# A two-helix minibinder against an archaeal DUF835 protein

The target is a DUF835 domain-containing protein from an uncultured archaeon.

Target sequence: MITLIITKSEKVQEAFLNSVKKLRTQGVCVLLVKSYSAIAGLLAKNSVKTSNFLFIDTLSSSELDNVIYVPQEDLTGLSISISAALQSLPEKAALVFDSFSTLSIKHDSKVVAKFARFLSQRLHYWKTEAVIIVAKESTDPELLAVLKQSVDKVEEK

The binder is a 67-residue miniprotein with two helices joined by a loop.

Starting sequence: SEEEAQRRLRRVIKELILEAMVKIRRALEKVGGDVFDDDAEDIFEEVLAEFRKEVKAARKKIAEEAQ

This is the structural model for those sequences.
Amino acid sequence: MITLIITKSEKVQEAFLNSVKKLRTQGVCVLLVKSYSAIAGLLAKNSVKTSNFLFIDTLSSSELDNVIYVPQEDLTGLSISISAALQSLPEKAALVFDSFSTLSIKHDSKVVAKFARFLSQRLHYWKTEAVIIVAKESTDPELLAVLKQSVDKVEEK
Amino acid sequence: SEEEAQRRLRRVIKELILEAMVKIRRALEKVGGDVFDDDAEDIFEEVLAEFRKEVKAARKKIAEEAQ
């Protein structure tokens, strides 16, 4: 099941944290708003066992074994790293995608929509539990429509 | 220890992911393909099939050494 969470920009971090805290399995987190180093303390403070996760950090590189740097402009790299990371974890690992709309800063919305379709098709094929978060104010209406059509559940908060 | 074995496994998996990214990117450059094209999907899945086998082998090896 893929869930799209549509929220205000100031609530994106809260939505991300709540989604990660709800996971009962291992997972992959894609970080687009803040680097791993910027959120690691918050995760620990909220009792998130970061050893259960692989983080794809799009903002800064890291020497940590559970953090993989992939630049935001590299949608090919994001496609590969998300797929490989999910397949590297024990069965039924989940995905939490932080502020998907942030990709539109570096990419044309039509390209981001192609990436969204690609990702959702693979997540459905793998039967991966996933949460995709968008900031309503910064999401192109056409991209939002593609996202709504691509996911199984839409939550506006 | 269990914690050291887990840390080793994460390191191996990170390296394997980085290698898979290099392999797929090189293959796409050879054919001039977009990662979202149908032709690119075969490249993508071929490399990831090998990747899955490597991860499974690493997980088994590290688990056996931790016993």

The site centers on a target helix running from L75 to S88, where small side chains surround I80. On one side lie the S62–N66 loop and the V67–V70 strand; on the other is a helix bearing K114, F115, F118 and R122. Binder helix 1 crosses from the strand side to the central helix, the binder loop reaches the target's phenylalanines, and helix 2 returns toward target S88.

Each round applies edits to the working design, the best one so far, and is judged against it. All structures and all shifts in binding are computational predictions, with no measurement to confirm them.

## The polar rim and the nonpolar center

Round 1 makes R10K/R52H, and predicted affinity is about the same. On helix 1, K10 gives up the arginine's contact with target D65 but hydrogen-bonds to target Q26 and the S51 backbone. On helix 2, H52 still bonds to target Q87, now through that residue's backbone. One set of polar contacts seems to substitute for another, and the starting design stays.

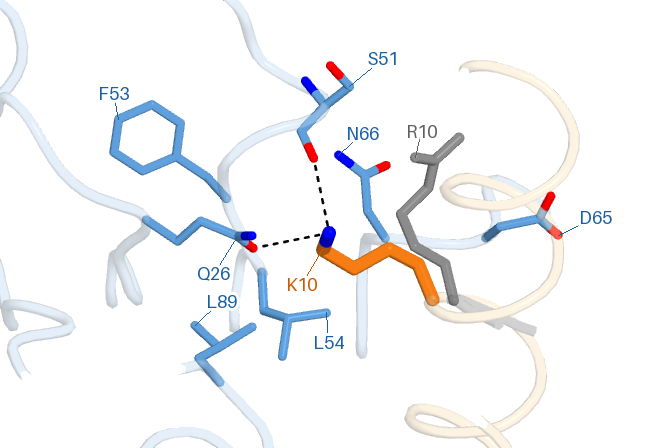
R10K near target Q26, S51, D65 and N66, with the old side chain gray, the new one orange and target residues blue. Here and below, any dashes link polar atoms that lie close in one sampled model; the text follows the consensus of the predictions, so the two can differ.

With K14S/V55I in round 2, the ranking is essentially unchanged. Binder K14 on helix 1 donates hydrogen bonds to the target backbone at S62, L64 and V67, whereas the short serine bonds to the backbone of D65. I55 on helix 2 rests against target S88 as valine does. The lysine's network looks important, yet this pair loses it at no evident cost and is set aside.

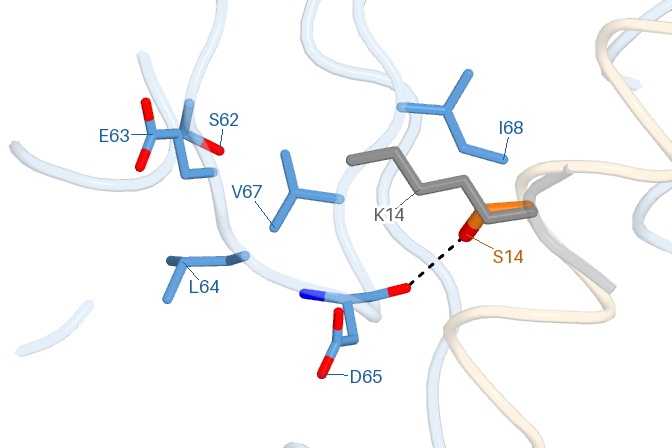
K14S beside target S62, L64, D65, V67 and I68.

Round 3 introduces M21S/F36E, and computed binding goes down. M21 on helix 1 covers target V70, G77 and I80, while serine only grazes I80. In the binder loop, F36 nestles against target K114, F115 and F118, and glutamate keeps little of that contact. Both edits remove nonpolar surface, a likely reason for the decline, though their shares cannot be separated.

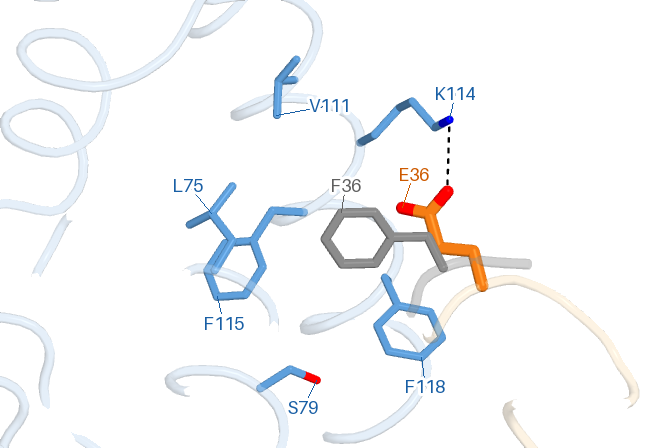
F36E facing target K114, F115 and F118.

A20L/F44A, in round 4, is predicted to destabilize the complex. L20 on helix 1 makes fuller contact with target I80 than alanine does. On helix 2, F44 spans target S79, I80, F118 and R122, and A44 reaches none of them consistently. The lost ring, crowding by the leucine, or both could be responsible. The starting design remains in place.

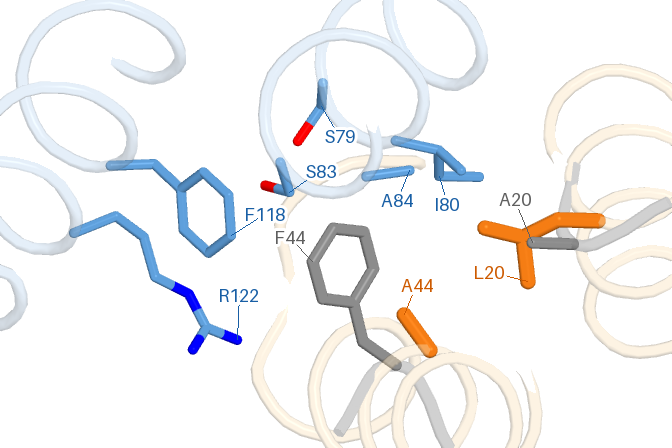
F44A and A20L around target S79, I80, F118 and R122.

## The strand edge and the central helix

Round 5 brings L18Y/R25K, both on helix 1, and predicted affinity is higher. Where L18 only brushes target I68, the tyrosine lies against it and hydrogen-bonds to the backbone of Y69. K25 preserves the salt bridge to target D74 and adds contact with T76. A strand edge offers backbone partners that suit a tyrosine hydroxyl, although either edit may contribute. This becomes the working design.

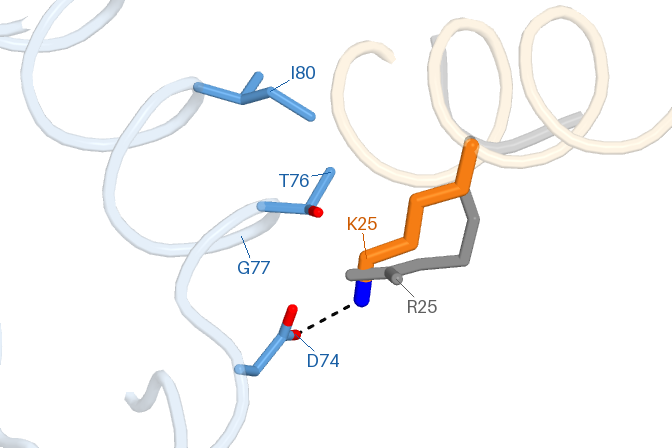
R25K next to target D74, T76, G77 and I80.

In round 6, I17T/F51Y leaves computed binding about level. T17 on helix 1 still meets target I68 and S81 but loses A84 and A85. Y51 on helix 2 retains the ring's contact with target A84 and S88 and adds a hydrogen bond to the A84 backbone. A loss and a gain may cancel, or both may be minor; neither edit is kept.

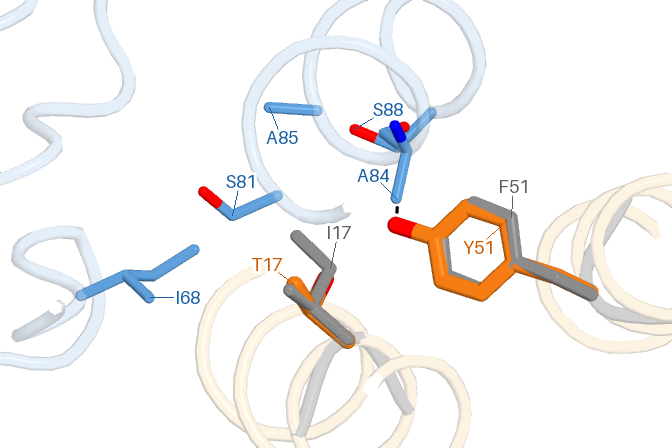
I17T and F51Y along target I68, S81, A84, A85 and S88.

Round 7 tests K25R/F44L, which ranks alongside the working design. The restored arginine keeps the bridge to target D74 but drops T76. Of the broad patch that binder F44 covers, leucine holds only target F118. With so much contact gone and no clear penalty, the phenylalanine appears less important than its footprint suggests.

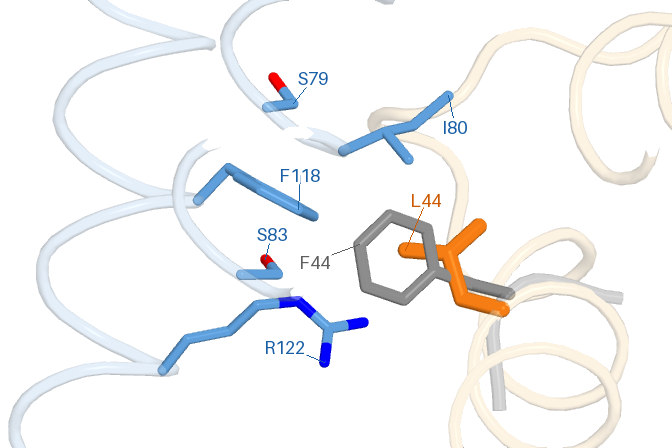
F44L near target S79, I80, S83, F118 and R122.

V35Q/F44E follows in round 8, with no clear shift in predicted affinity. In the binder loop, Q35 replaces a nonpolar contact with target T76 by a hydrogen bond, and its backbone bonds to target K114. E44 touches target I80 and F118 and forms a salt bridge with R122. The neighboring positive charge may be what makes an acid acceptable here. The working design is unchanged.

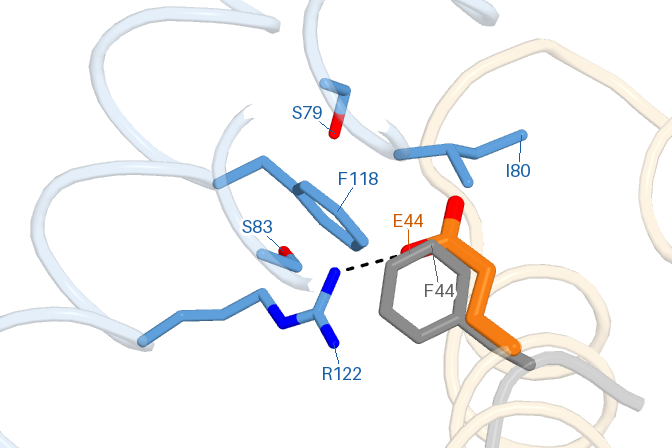
F44E among target I80, F118 and R122.

Round 9 combines K25R/F44M and again ranks about the same. R25 pairs with target D74 as before, methionine contacts only target I80, and binder E41 loses a salt bridge to target R122. Neither edit is carried forward. Since both reversions to R25 are tolerated, albeit with a second edit, lysine seems to have no strong advantage there.

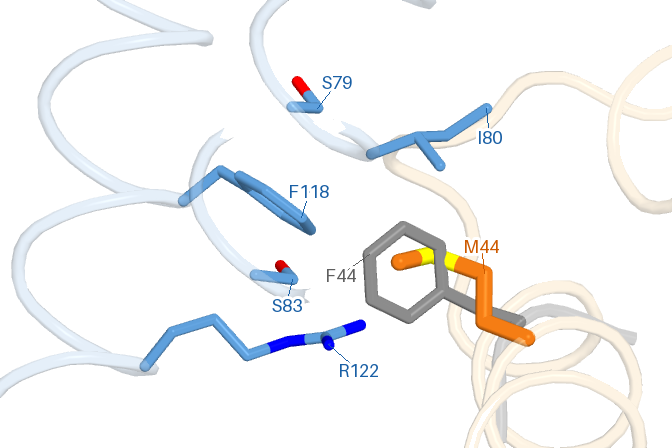
F44M beside target I80, S83, F118 and R122.

For Y18F/M21E in round 10, computed binding holds roughly steady. Without the hydroxyl, F18 has no lasting contact with the target, and binder K14 and I17 also lose touch with target I68. E21 still lies against target G77 and I80 but brings its negative charge near D74. These changes look unfavorable, so the contacts do not explain the outcome. Y18 and M21 stay.

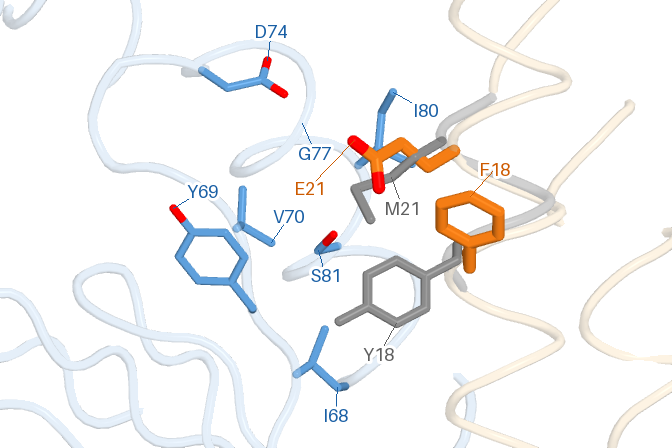
M21E and Y18F near target I68, Y69, D74, G77 and I80.

Round 11 makes E45Q/L48V on helix 2, and the design ranks lower. Neutral Q45 cannot form the glutamate's salt bridge with target R122. V48 no longer reaches target A84 and only skims Q87. The lost charge pair or the shortened side chain could account for the drop, and valine is also a poorer helix former than leucine.

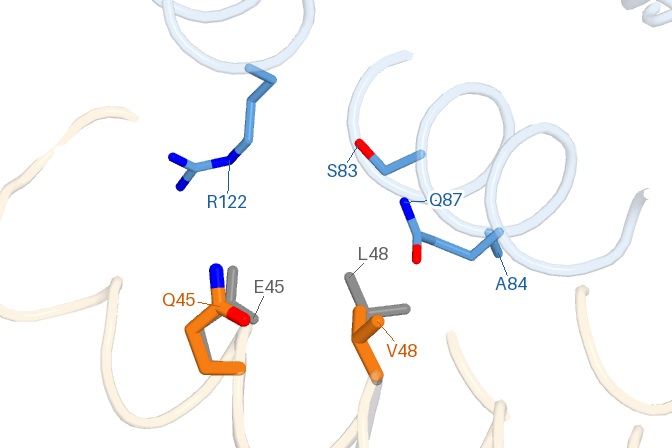
L48V and E45Q opposite target A84, Q87 and R122.

## The flanks of the site

F36Y/K56A, in round 12, has little effect on predicted affinity. Y36 keeps the ring against target K114, F115 and F118, losing L75 but gaining a hydrogen bond to S79. Position 56 on helix 2 stays off the interface with either residue. The patch appears to accept either aromatic ring, and the working design keeps F36.

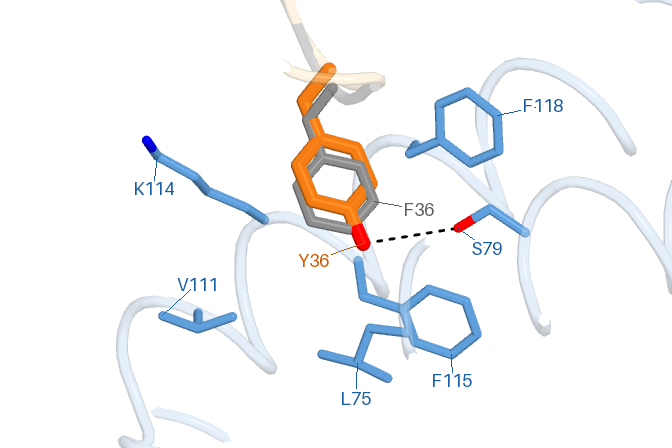
F36Y against target S79, K114, F115 and F118.

Round 13 applies R10V/A20R, and computed binding falls. In the working design, R10 hydrogen-bonds to target Q26 and the S51 backbone; valine simply lies against D65 and N66. R20, like alanine, makes only glancing contact with target I80. Both designs that enlarge binder position 20 rank lower, hinting that a small residue suits it, though neither isolates that edit.

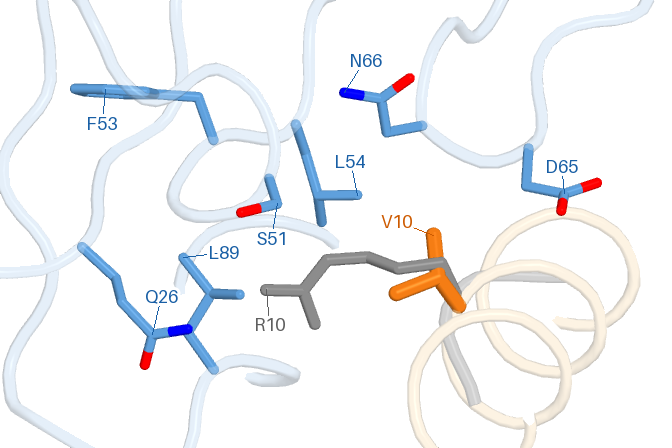
R10V near target Q26, S51, D65 and N66.

R10D/F44T, in round 14, is predicted to stabilize the complex. D10 gives up the arginine's hydrogen bonds and sits against target D65 and N66, while T44 makes no persistent target contact. The new interactions appear in the binder loop, where D34 and D37 form salt bridges with target K114.

The edited residues' own contacts do not explain the gain, particularly with an acid now beside target D65. The loop may settle differently, or the more negative binder may better suit target K114. Shrinking position 44 is not a sufficient explanation, since the F44A design ranks lower. Both edits enter the working design.

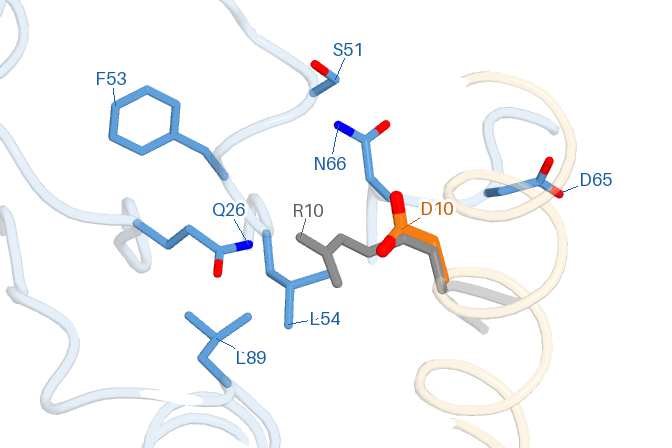
R10D beside target Q26, S51, D65 and N66.

With D10N/F51W in round 15, predicted affinity is lower. N10 adds a hydrogen bond to the target S51 backbone and contact with L54. W51 extends the ring's reach to target Q87, but binder L48 loses contact with target A84. The bulky indole may displace that leucine, or the lost negative charge may matter. Round 11 also loses the contact with A84 and also ranks lower.

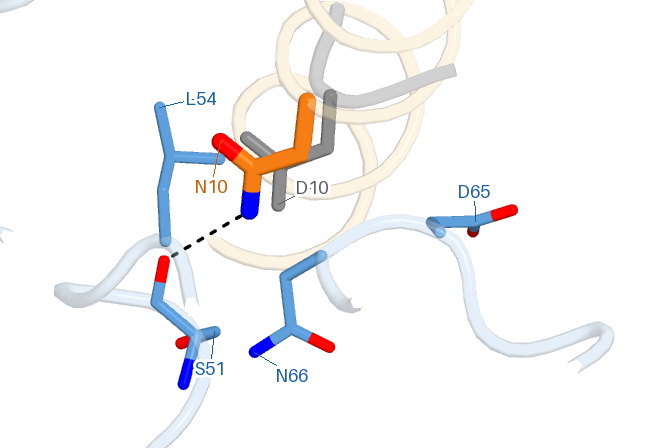
D10N near target S51, L54, D65 and N66.

Round 16 edits the binder loop with D34P/D37N, which is predicted to destabilize the complex. Both aspartates lose their salt bridges to target K114: proline has no stable partner, and asparagine only brushes target F118. This supports a role for the charge pairing, although proline may also reshape the loop. The aspartates stay.

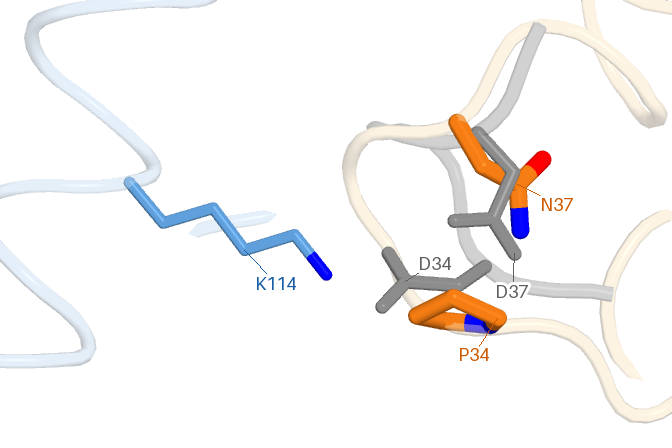
D34P and D37N beside target K114.

## The helix ends and the middle of the site

Round 17 tries Q6K/E45D, and the ranking hardly moves. Near the start of helix 1, K6 turns a faint contact with target S51 into a hydrogen bond to its backbone. Binder E45 no longer engages the target in this working design, and neither does D45. A bond at the rim probably gains little because water competes for it.

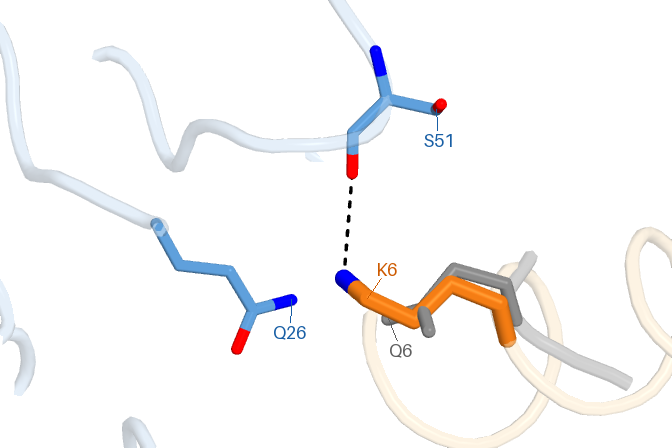
Q6K near target Q26 and S51.

M21I/E45D, in round 18, leaves predicted affinity much as it is. Isoleucine covers target G77 and I80 but falls short of V70, and this time D45 bridges to target R122. Every tolerated residue at binder position 21 retains contact with G77 and I80, suggesting that these matter more than V70. Neither edit is adopted.

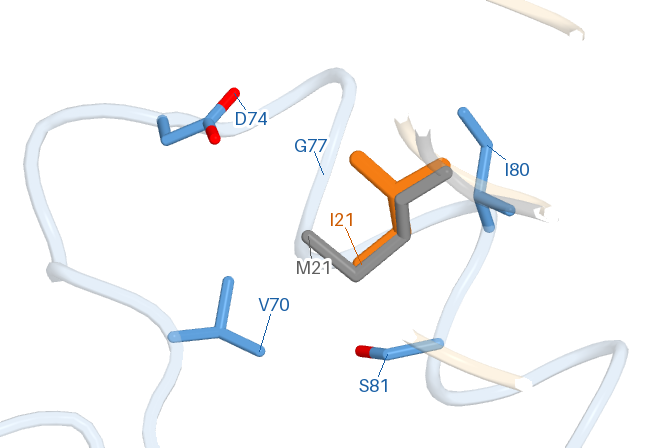
M21I over target V70, G77 and I80.

Round 19 makes Q6H/R59V, with computed binding about unchanged. H6 bonds to the target S51 backbone, as lysine does. Toward the end of helix 2, V59 forfeits the arginine's hydrogen bond to the target S88 backbone and its contact with P90. These peripheral interactions seem either small or offsetting, and the working design stands.

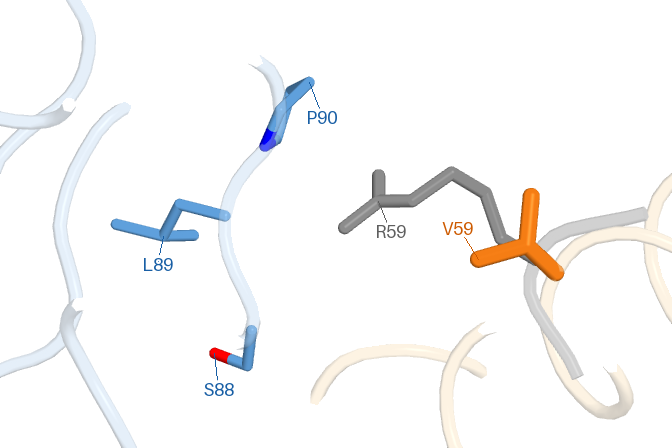
R59V beside target S88, L89 and P90.

## The complete interface

The best design is the one from round 14, carrying R10D/L18Y/R25K/F44T. It ranks far higher than the start, and its interface is predicted with confidence.

Final sequence: SEEEAQRRLDRVIKELIYEAMVKIKRALEKVGGDVFDDDAEDITEEVLAEFRKEVKAARKKIAEEAQ

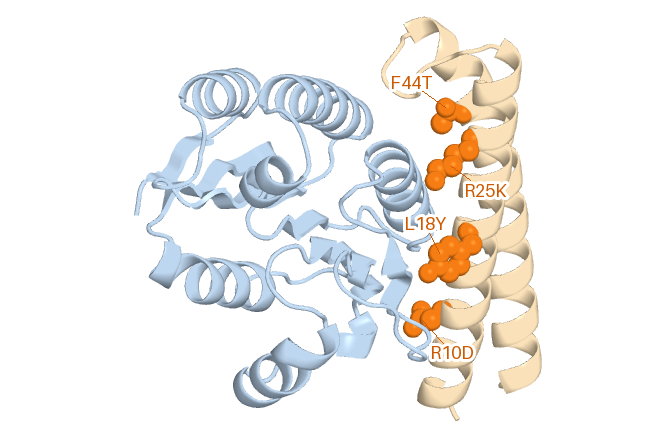
The whole final complex, with the target pale blue, the binder pale orange and side chains that differ from the start as orange spheres.

Because every round changes two residues, preferences at single positions are inferences. At the center, the predictions favor a binder residue 21 long enough to cover target G77 and I80, leucine at 48 against target A84, and phenylalanine or tyrosine at 51. The binder loop does best with an aromatic ring at 36 against target F115 and F118, flanked by aspartates at 34 and 37 that pair with target K114.

Along helix 1, the favored design has tyrosine at 18 for the target strand edge and a positive residue at 25 for target D74, although phenylalanine at 18 is tolerated. Aspartate at 10 and threonine at 44 are favored as a pair, and position 44 needs no large ring. Extra hydrogen bonds from position 6 bring no evident gain.

The predictions argue against stripping nonpolar surface from binder positions 21 and 36 together, enlarging position 20, or removing the loop's negative charges. They also discourage changes that pull L48 away from target A84, as seen in the designs with valine at 48 or tryptophan at 51.